The protein component of ribonuclease P from Pseudomonadota poses a problem of mixed chemistry. The site considered here is largely helical, with aromatic and aliphatic side chains lying close to charged and polar ones. An antibody must cover the nonpolar groups while compensating the polar ones for the water they lose.

The target sequence is: MKMNSPGDFTRVFRQGKRTGGGGLTILSVENSVGHPRLGLAIAKKHLKLASQRNRVKRIIRESFRQHQSALSNIDIVVLSRPDISQRDSSQLWAALERHWLTVVAQWQTS

The starting antibody Fv is: VH: EVKLQQSGAELVKPGASVKLSCTASGFSISEFIMHWVKQRPGQGLEWIGRIFADDGDTKYDPKFQGKATITVDMYSNIAYLRLTSLTSEDTAVYYCGRFRISGKNTLWGAGTTVTVSS VL: DIELTQSPSSVPVTLGESVSISCRSSTSLSTSNGSSLLYWFLQRPGQSPQLLIYYASKLASGVSDRFSGSGSGTDFTLRISRVEAGDFGVYYCLQYSYNPTTFGSGTKLEIK

The predicted pose of the binder on its target:
């Protein structure tokens, strides 16, 4: 499930709750569409080869797909950090797992 | 084959320390949250804590603060549980497990029995 | 800490019958944006735990559809249809929403 408009990205960037580390930053905000949506911002300046960026994007999308039942009603943007070039696939999976746990906690009702 | 191999049974004296190992085969522990769980004889499961292997980030149940230390060796693909200042209350089976909150690929070791006896 | 209270603590069951097991949380596990991080495990005698249900209601891979989970907030139920010999053991719920992670008190399913 994919974010489709620049306005959706702008809202997440302006209002989003943040978690960072492991080469990634995740921003999240509640949405009104009733299901989670994912946006990716994997910068060429952080990963020069298209194959590197595509592999990172595939890992993020697969991790999101596995966790989306816990993430409903939020829009999520995953951004690369400068140190992402130093992370292998196993490290990215671990970072995403930690970030999803943090995002779930950030939106937990009391 | 995907498995978690736990170290053998331990018979130790009160006041001593013990270090339990949990060796992963067929996957990298850095992809998962690694957990440790205690079960005293005839009793239920108690969560001790977990670790993210890639950066060493840990969380513990407050009951185990100062008692338990969870570490990893990513090169050997081993998770460790160190227990200190052992008492009879530490006599239990200790399980390690790999976990994702999505429930995918959850796996537990067979457990290590620790017996604290004078 | 979040307490998870399971009831009954023990239930005798005849093979082929259906049974329900309750898990009640001292604090709501609801989220505004997703399923509760509530899990069900079975521990058979002498074995390590086996995951049955995740996200309160999702069936784990390789687990029989005779198992189903339901509930939200503070009240969760595991249902076992047509109980088989391999279903006997102790059932635990686990919450992963709050630190520390906690297990339920356990429900022993035993042959009548």
């Amino acid at each position: 499930m994919k974010m489709n408009s620049p306005g959706d990205f702008t809202r997440v960037f302006r209002q989003g709750k943040r978690t960072g580390g492991g080469g990634l930053t995740i921003l999240s905000v509640e949405n009104s569409v009733g299901h989670p949506r994912l946006g990716l911002a994997i910068a060429k300046k952080h990963l020069k080869l298209a194959s590197q960026r595509n592999r990172v994007k595939r890992i993020i999308r697969e991790s999101f797909r596995q966790h989306q039942s816990a993430l409903s009603n939020i829009d999520i943007v995953v951004l690369s950090r400068p140190d992402i070039s130093q992370r292998d696939s196993s490290q990215l999976w671990a970072a995403l797992e930690r970030h999803w746990l943090t995002v779930v906690a950030q939106w937990q009702t009391s | 084959e995907v498995k978690l191999q736990q170290s053998g049974a331990e018979l130790v004296k009160p006041g001593a320390s013990v270090k339990l190992s949990c060796t992963a085969s067929g996957f990298s522990i850095s992809e998962f949250i690694m957990h440790w769980v205690k079960q005293r004889p005839g009793q239920g499961l108690e969560w001790i804590g977990r670790i993210f292997a890639d950066d060493g980030d840990t969380k513990y149940d407050p009951k185990f603060q100062g008692k338990a230390t969870i570490t990893v060796d990513m090169y050997s693909n081993i998770a460790y549980l160190r227990l200190t200042s052992l008492t009879s209350e530490d006599t239990a089976v200790y399980y390690c497990g790999r976990f994702r909150i999505s429930g995918k690929n959850t796996l537990w070791g067979a457990g290590t029995t620790v017996t604290v006896s004078s | 800490d979040i307490e998870l209270t399971q009831s009954p603590s023990s239930v005798p069951v005849t093979l082929g019958e259906s049974v329900s097991i309750s898990c009640r949380s001292s604090t709501s596990l609801s989220t505004s944006n997703g399923s509760s991080l509530l899990y069900w495990f079975l521990q058979r005698p002498g074995q390590s735990p086996q995951l049955l249900i995740y996200y309160a209601s999702k069936l784990a891979s390789g687990v029989s559809d005779r198992f189903s989970g339901s509930g939200s907030g503070t009240d969760f139920t595991l249902r076992i249809s047509r109980v088989e010999a391999g279903d006997f053991g102790v059932y635990y719920c686990l919450q992963y929403s709050y630190n520390p992670t906690t297990f339920g008190s356990g429900t022993k399913l035993e042959i009548k």

Every structure and ranking here is a computed prediction, and none rests on a binding measurement. Residues are numbered sequentially along each chain. Antibody residues are marked heavy or light, and unmarked residues belong to the target. Each step alters the best design so far, the incumbent, and is judged against it.

At the outset, heavy I101 in CDR-H3 rests against the target's H67, W100 and L101, while heavy D54 and heavy D55 in CDR-H2 form salt bridges with R98. The light chain reaches S69, A70 and the stretch from L101 to T109.

The first step, heavy D57→E with heavy K104→I, ranks better and becomes the incumbent. Heavy D57 has no steady partner, but glutamate, one methylene longer, forms a salt bridge with R98. The isoleucine lies against Q66 as the lysine did, without the charge, and heavy F52 gains contact with L101. The added salt bridge is a plausible cause, although neither change is tested alone.

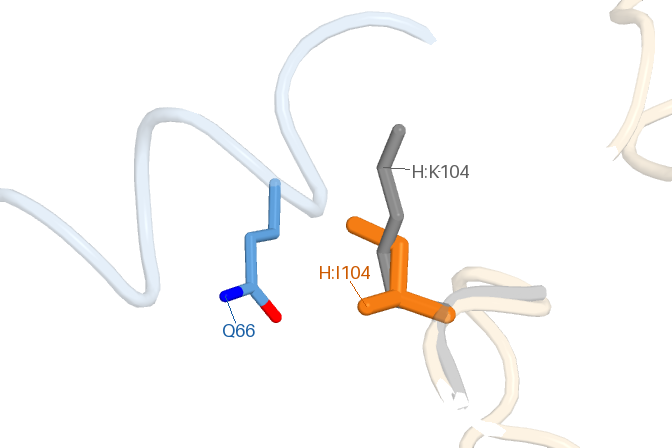
Heavy K104→I beside Q66, with the old side chain in gray, the new one in orange and the target in blue. In every panel, a dashed line is a polar contact in that particular model; a bond that most other predictions lack is treated as absent in the text.

Heavy S30→A with light T31→L ranks about the same, so the incumbent stays. Heavy position 30 only grazes S90 and A94 with either side chain. The leucine adds V104 to the threonine's contact with Q108, and light N33 gains hydrogen bonds to A70, S72 and N73. These additions bring no evident benefit, and the contacts do not show why.

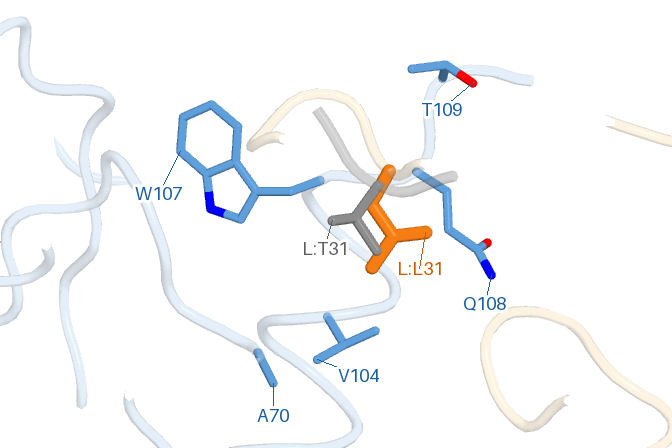
Light T31→L with the target's A70, V104, W107, Q108 and T109.

With heavy S102→L and light S30→K, the design ranks far worse and is dropped. In the incumbent, heavy S102 fits against Q66 and H67, and light S30 hydrogen-bonds through its backbone to T109. The variant cannot be placed reliably on the target, so its contacts are unknown. Both changes enlarge a serine, and crowding at either position is possible.

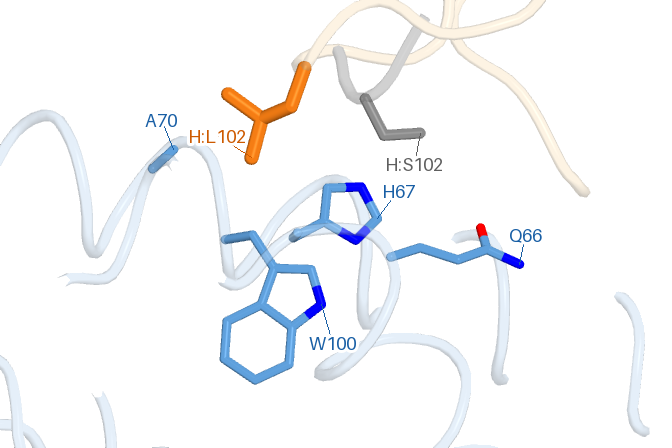
Heavy S102→L with the target's Q66, H67, A70 and W100.

The next step, heavy S102→R with light S97→N, also ranks far worse. A long cation replaces the small residue beside Q66 and H67, while the light change alters a residue whose backbone hydrogen-bonds to Q108. Again no dependable model of the complex emerges. The shared position suggests that heavy S102 has little room around it, though the accompanying changes could be responsible.

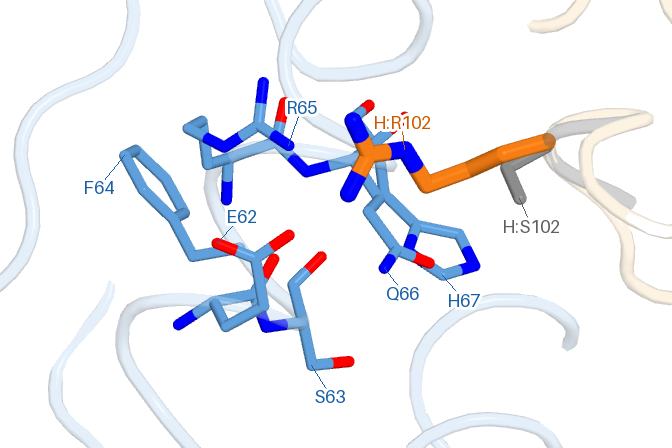
Heavy S102→R, laid onto the earlier design's pose, with target residues E62 through H67.

Heavy I101→M together with light Y98→L ranks better, and both changes are carried forward. Methionine keeps the contacts with H67, W100 and L101 and the backbone hydrogen bond to E97, and its longer, unbranched chain also reaches V104. Light L98 trades the tyrosine's contacts with Q108 and T109 for L101 and T102. Better nonpolar packing may outweigh the losses, which are the hydrogen bond from heavy E31 to S90 and the contact of heavy F52 with L101.

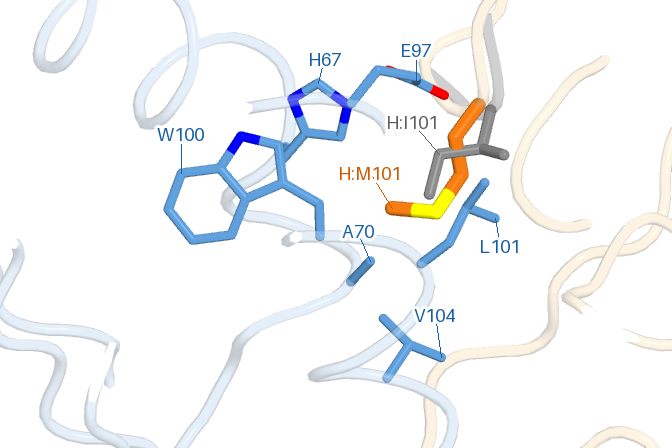
Heavy I101→M among the target's H67, A70, E97, W100, L101 and V104.

Combining light S30→D with light T31→H gives a design that ranks worse. Both original residues only brush the target, whereas the aspartate makes a backbone hydrogen bond to T109 and the histidine lies against V104 and Q108. Further contacts appear elsewhere, but light L98 leaves L101 and T102, and light N33 leaves S72. Closer contact at this part of CDR-L1 may come at the expense of more useful packing.

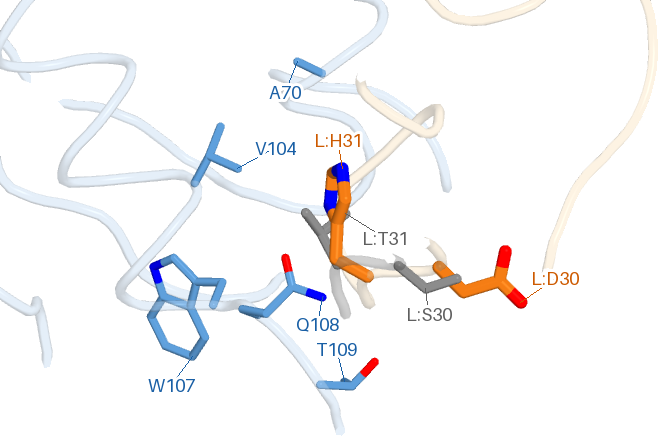
Light T31→H and light S30→D with the target's A70, V104, W107, Q108 and T109.

Heavy M101→V, paired with light S30→Y, ranks far worse. The prediction offers no trustworthy arrangement of the complex, so any reason is an inference. Valine, short and branched near the backbone, may fail to span the surface that methionine covers from H67 to V104. The tyrosine also puts a large ring where serine only skims Q108 and T109.

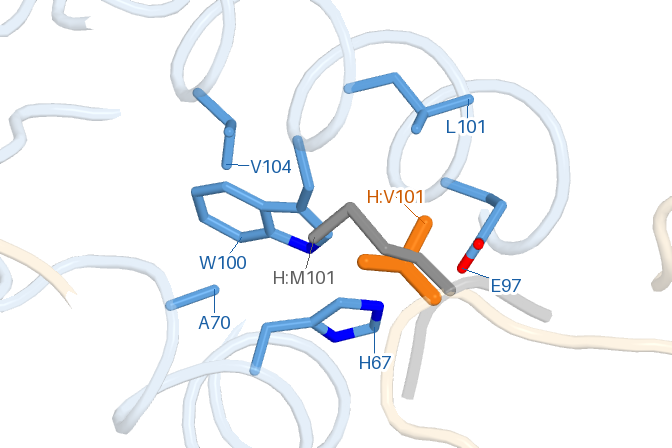
Heavy M101→V with the target's H67, E97, W100, L101 and V104.

When heavy M101→L is joined by heavy S102→Y, the design ranks far worse. These adjacent positions normally cover Q66, H67 and the nonpolar patch around W100, and the variant has no reliably modelled contacts. Leucine is close to methionine in size, so suspicion falls on the tyrosine, another bulky replacement for heavy S102.

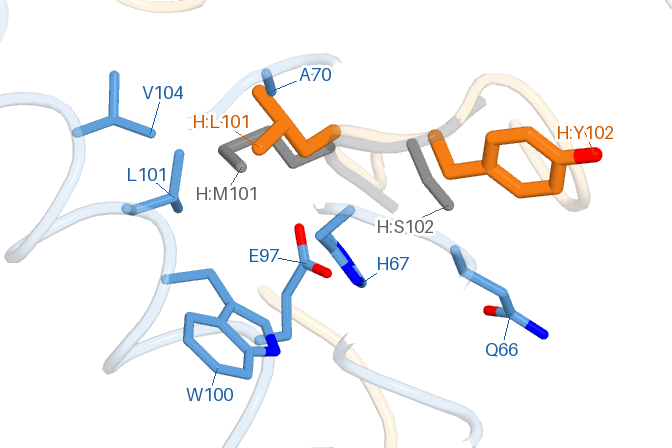
Heavy M101→L and heavy S102→Y with the target's Q66, H67, E97, W100, L101 and V104.

The step that brings heavy I33→F and light Y96→I ranks worse. Phenylalanine extends the isoleucine's contact with E97 to R98 and L101, but light I96 fails to hold the tyrosine's contact with L101. Heavy D54 also loses its salt bridge to R98, and light L98 loses L101 and T102. The new ring apparently does not repay what its neighbours give up.

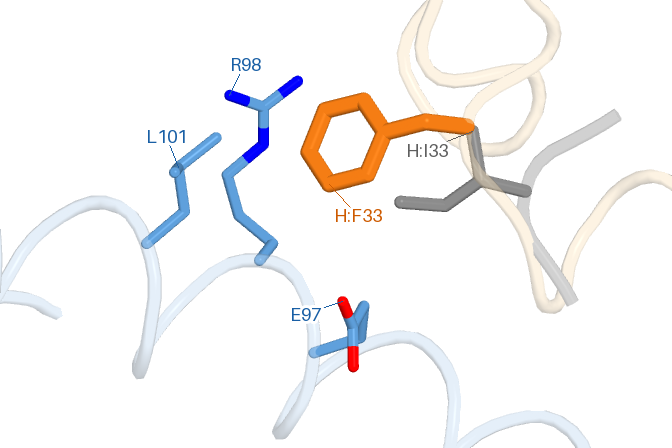
Heavy I33→F beside the target's E97, R98 and L101.

Heavy S28→T with heavy M101→I ranks worse, leaving the incumbent in place. Heavy position 28 makes only marginal contact with S90 either way. The restored isoleucine keeps H67, W100, L101 and the bond to E97 but misses V104, while light L98 gains A105. Because the threonine is so peripheral, the result suggests that methionine suits this patch better than isoleucine.

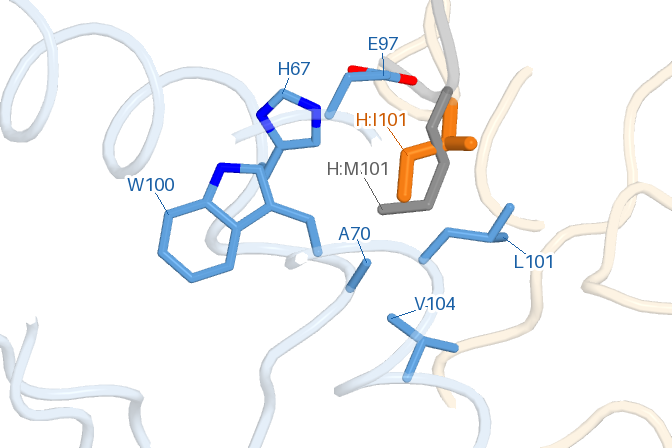
Heavy M101→I with the target's H67, E97, W100, L101 and V104.

A design carrying heavy I33→R and heavy F52→Y ranks far worse. The original residues lie against E97 and R98 respectively, and the variant cannot be positioned with confidence. An arginine might seem a natural partner for E97, but it also brings bulk and positive charge close to R98. The tyrosine's added hydroxyl could contribute too.

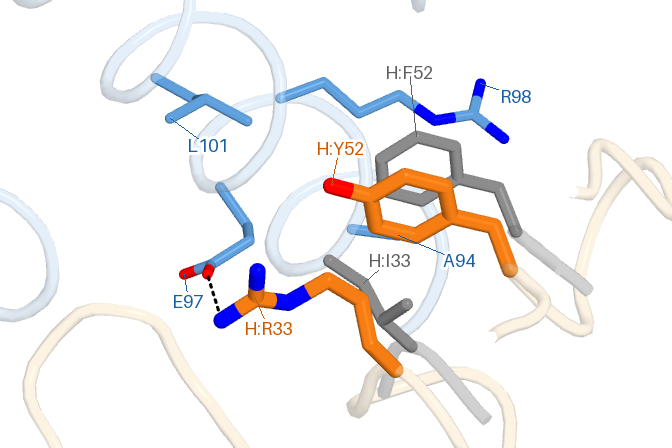
Heavy F52→Y and heavy I33→R with the target's A94, E97, R98 and L101.

Heavy A53→P with light P100→S ranks far better and becomes the incumbent. Neither position has a steady target contact before or after. Elsewhere, light S35 gains a backbone-to-backbone hydrogen bond with S69 and light L98 reaches A105, while heavy D54 leaves A94. These shifts hardly explain so large a gain. Proline restricts the backbone, so adding one to CDR-H2 and removing one from CDR-L3 may alter how the loops present their contact residues.

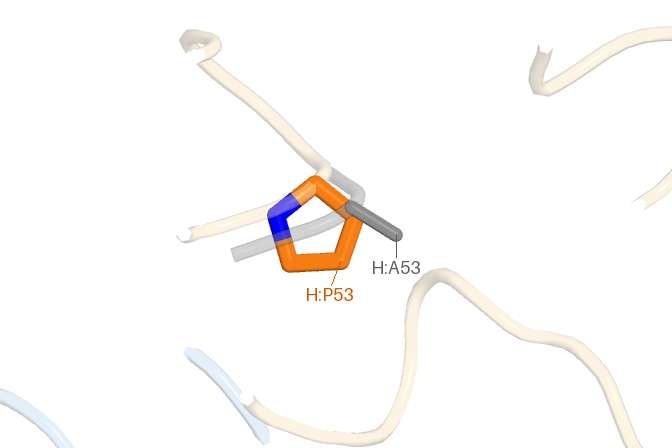
Heavy A53→P, with no target residue near enough to be drawn.

Pairing heavy M101→L with heavy I104→S leaves the rank essentially level, and neither change is kept. Leucine matches the methionine's contacts in this incumbent, which are H67, W100, L101 and the backbone bond to E97, now without V104. The serine retains only a faint contact with Q66. Light S32 and light N33 gain hydrogen bonds to S72 and L71 as light S35 loses its backbone pairing with S69. Leucine thus appears tolerable in this setting.

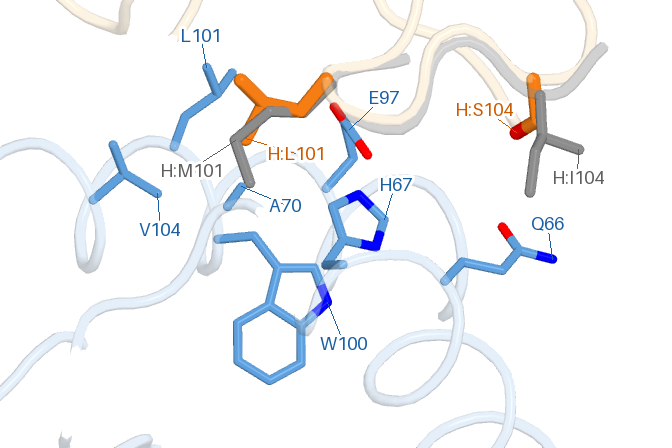
Heavy M101→L and heavy I104→S with the target's Q66, H67, E97, W100, L101 and V104.

With heavy D55→R and light S30→D, the design ranks worse. The salt bridge from heavy D55 to R98 disappears, and the arginine finds no steady partner, as might be expected of like charges. Light D30 also lacks the serine's backbone hydrogen bond to T109. Either loss could account for the decline.

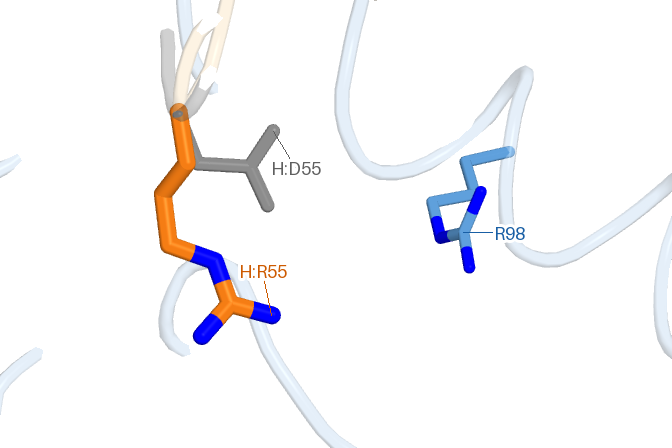
Heavy D55→R beside the target's R98.

Heavy M101→L combined with light S35→L ranks worse. Here heavy L101 touches H67 and V104 and keeps the bond to E97, but loses the target's W100 and L101. Light L35 rests against S69 and A70 without the serine's hydrogen bonds to S69, and heavy S102 leaves Q66. Since heavy L101 is tolerated in another pairing, the light change is the likelier cause, perhaps by shifting the fit of CDR-H3.

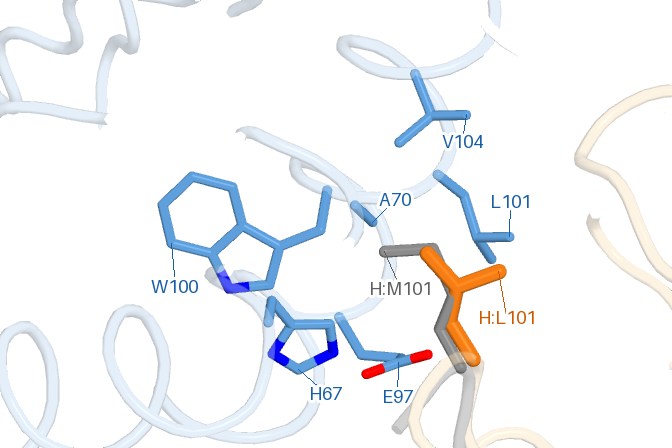
Heavy M101→L with the target's H67, A70, E97, W100, L101 and V104.

The best design overall carries heavy A53→P, heavy D57→E, heavy I101→M, heavy K104→I, light Y98→L and light P100→S. It ranks far better than the start, and its interface is predicted with confidence.

Its sequence is: VH: EVKLQQSGAELVKPGASVKLSCTASGFSISEFIMHWVKQRPGQGLEWIGRIFPDDGETKYDPKFQGKATITVDMYSNIAYLRLTSLTSEDTAVYYCGRFRMSGINTLWGAGTTVTVSS VL: DIELTQSPSSVPVTLGESVSISCRSSTSLSTSNGSSLLYWFLQRPGQSPQLLIYYASKLASGVSDRFSGSGSGTDFTLRISRVEAGDFGVYYCLQYSLNSTTFGSGTKLEIK

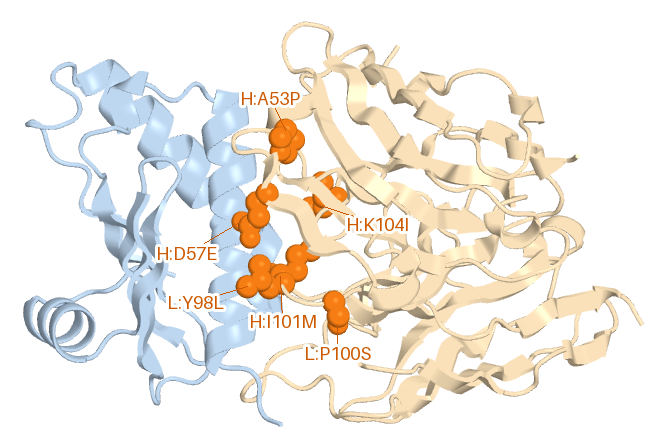
The whole final complex, with the target in pale blue, the antibody in pale orange and the side chains that differ from the start as orange spheres.

Against this target, the predictions favor a nonpolar centre with matched polar groups around it. Heavy position 101 does best with a flexible hydrophobic side chain against H67, W100 and L101, preferably methionine, though leucine can serve. Light Y96 and light L98 complete the cover of the target's L101, and heavy I33 and heavy R100 lie against E97. R98 calls for carboxylates at heavy positions 55 and 57, with heavy F52 alongside. At the rim, the favored residues are a small heavy S102 by Q66, and light S30 and light S35, which hydrogen-bond to T109 and S69. Heavy P53 and light S100 are favored as a pair, despite having no steady contact with the target.

The predictions disfavor designs with bulky residues at heavy position 102, valine at heavy position 101, arginine near R98, or replacements for light S30, light S35 or light Y96. Each of these cautions rests on paired changes, so individual blame remains uncertain. Extra contacts at the rim are not in themselves a predicted gain, particularly when packing around the target's L101 is lost along the way.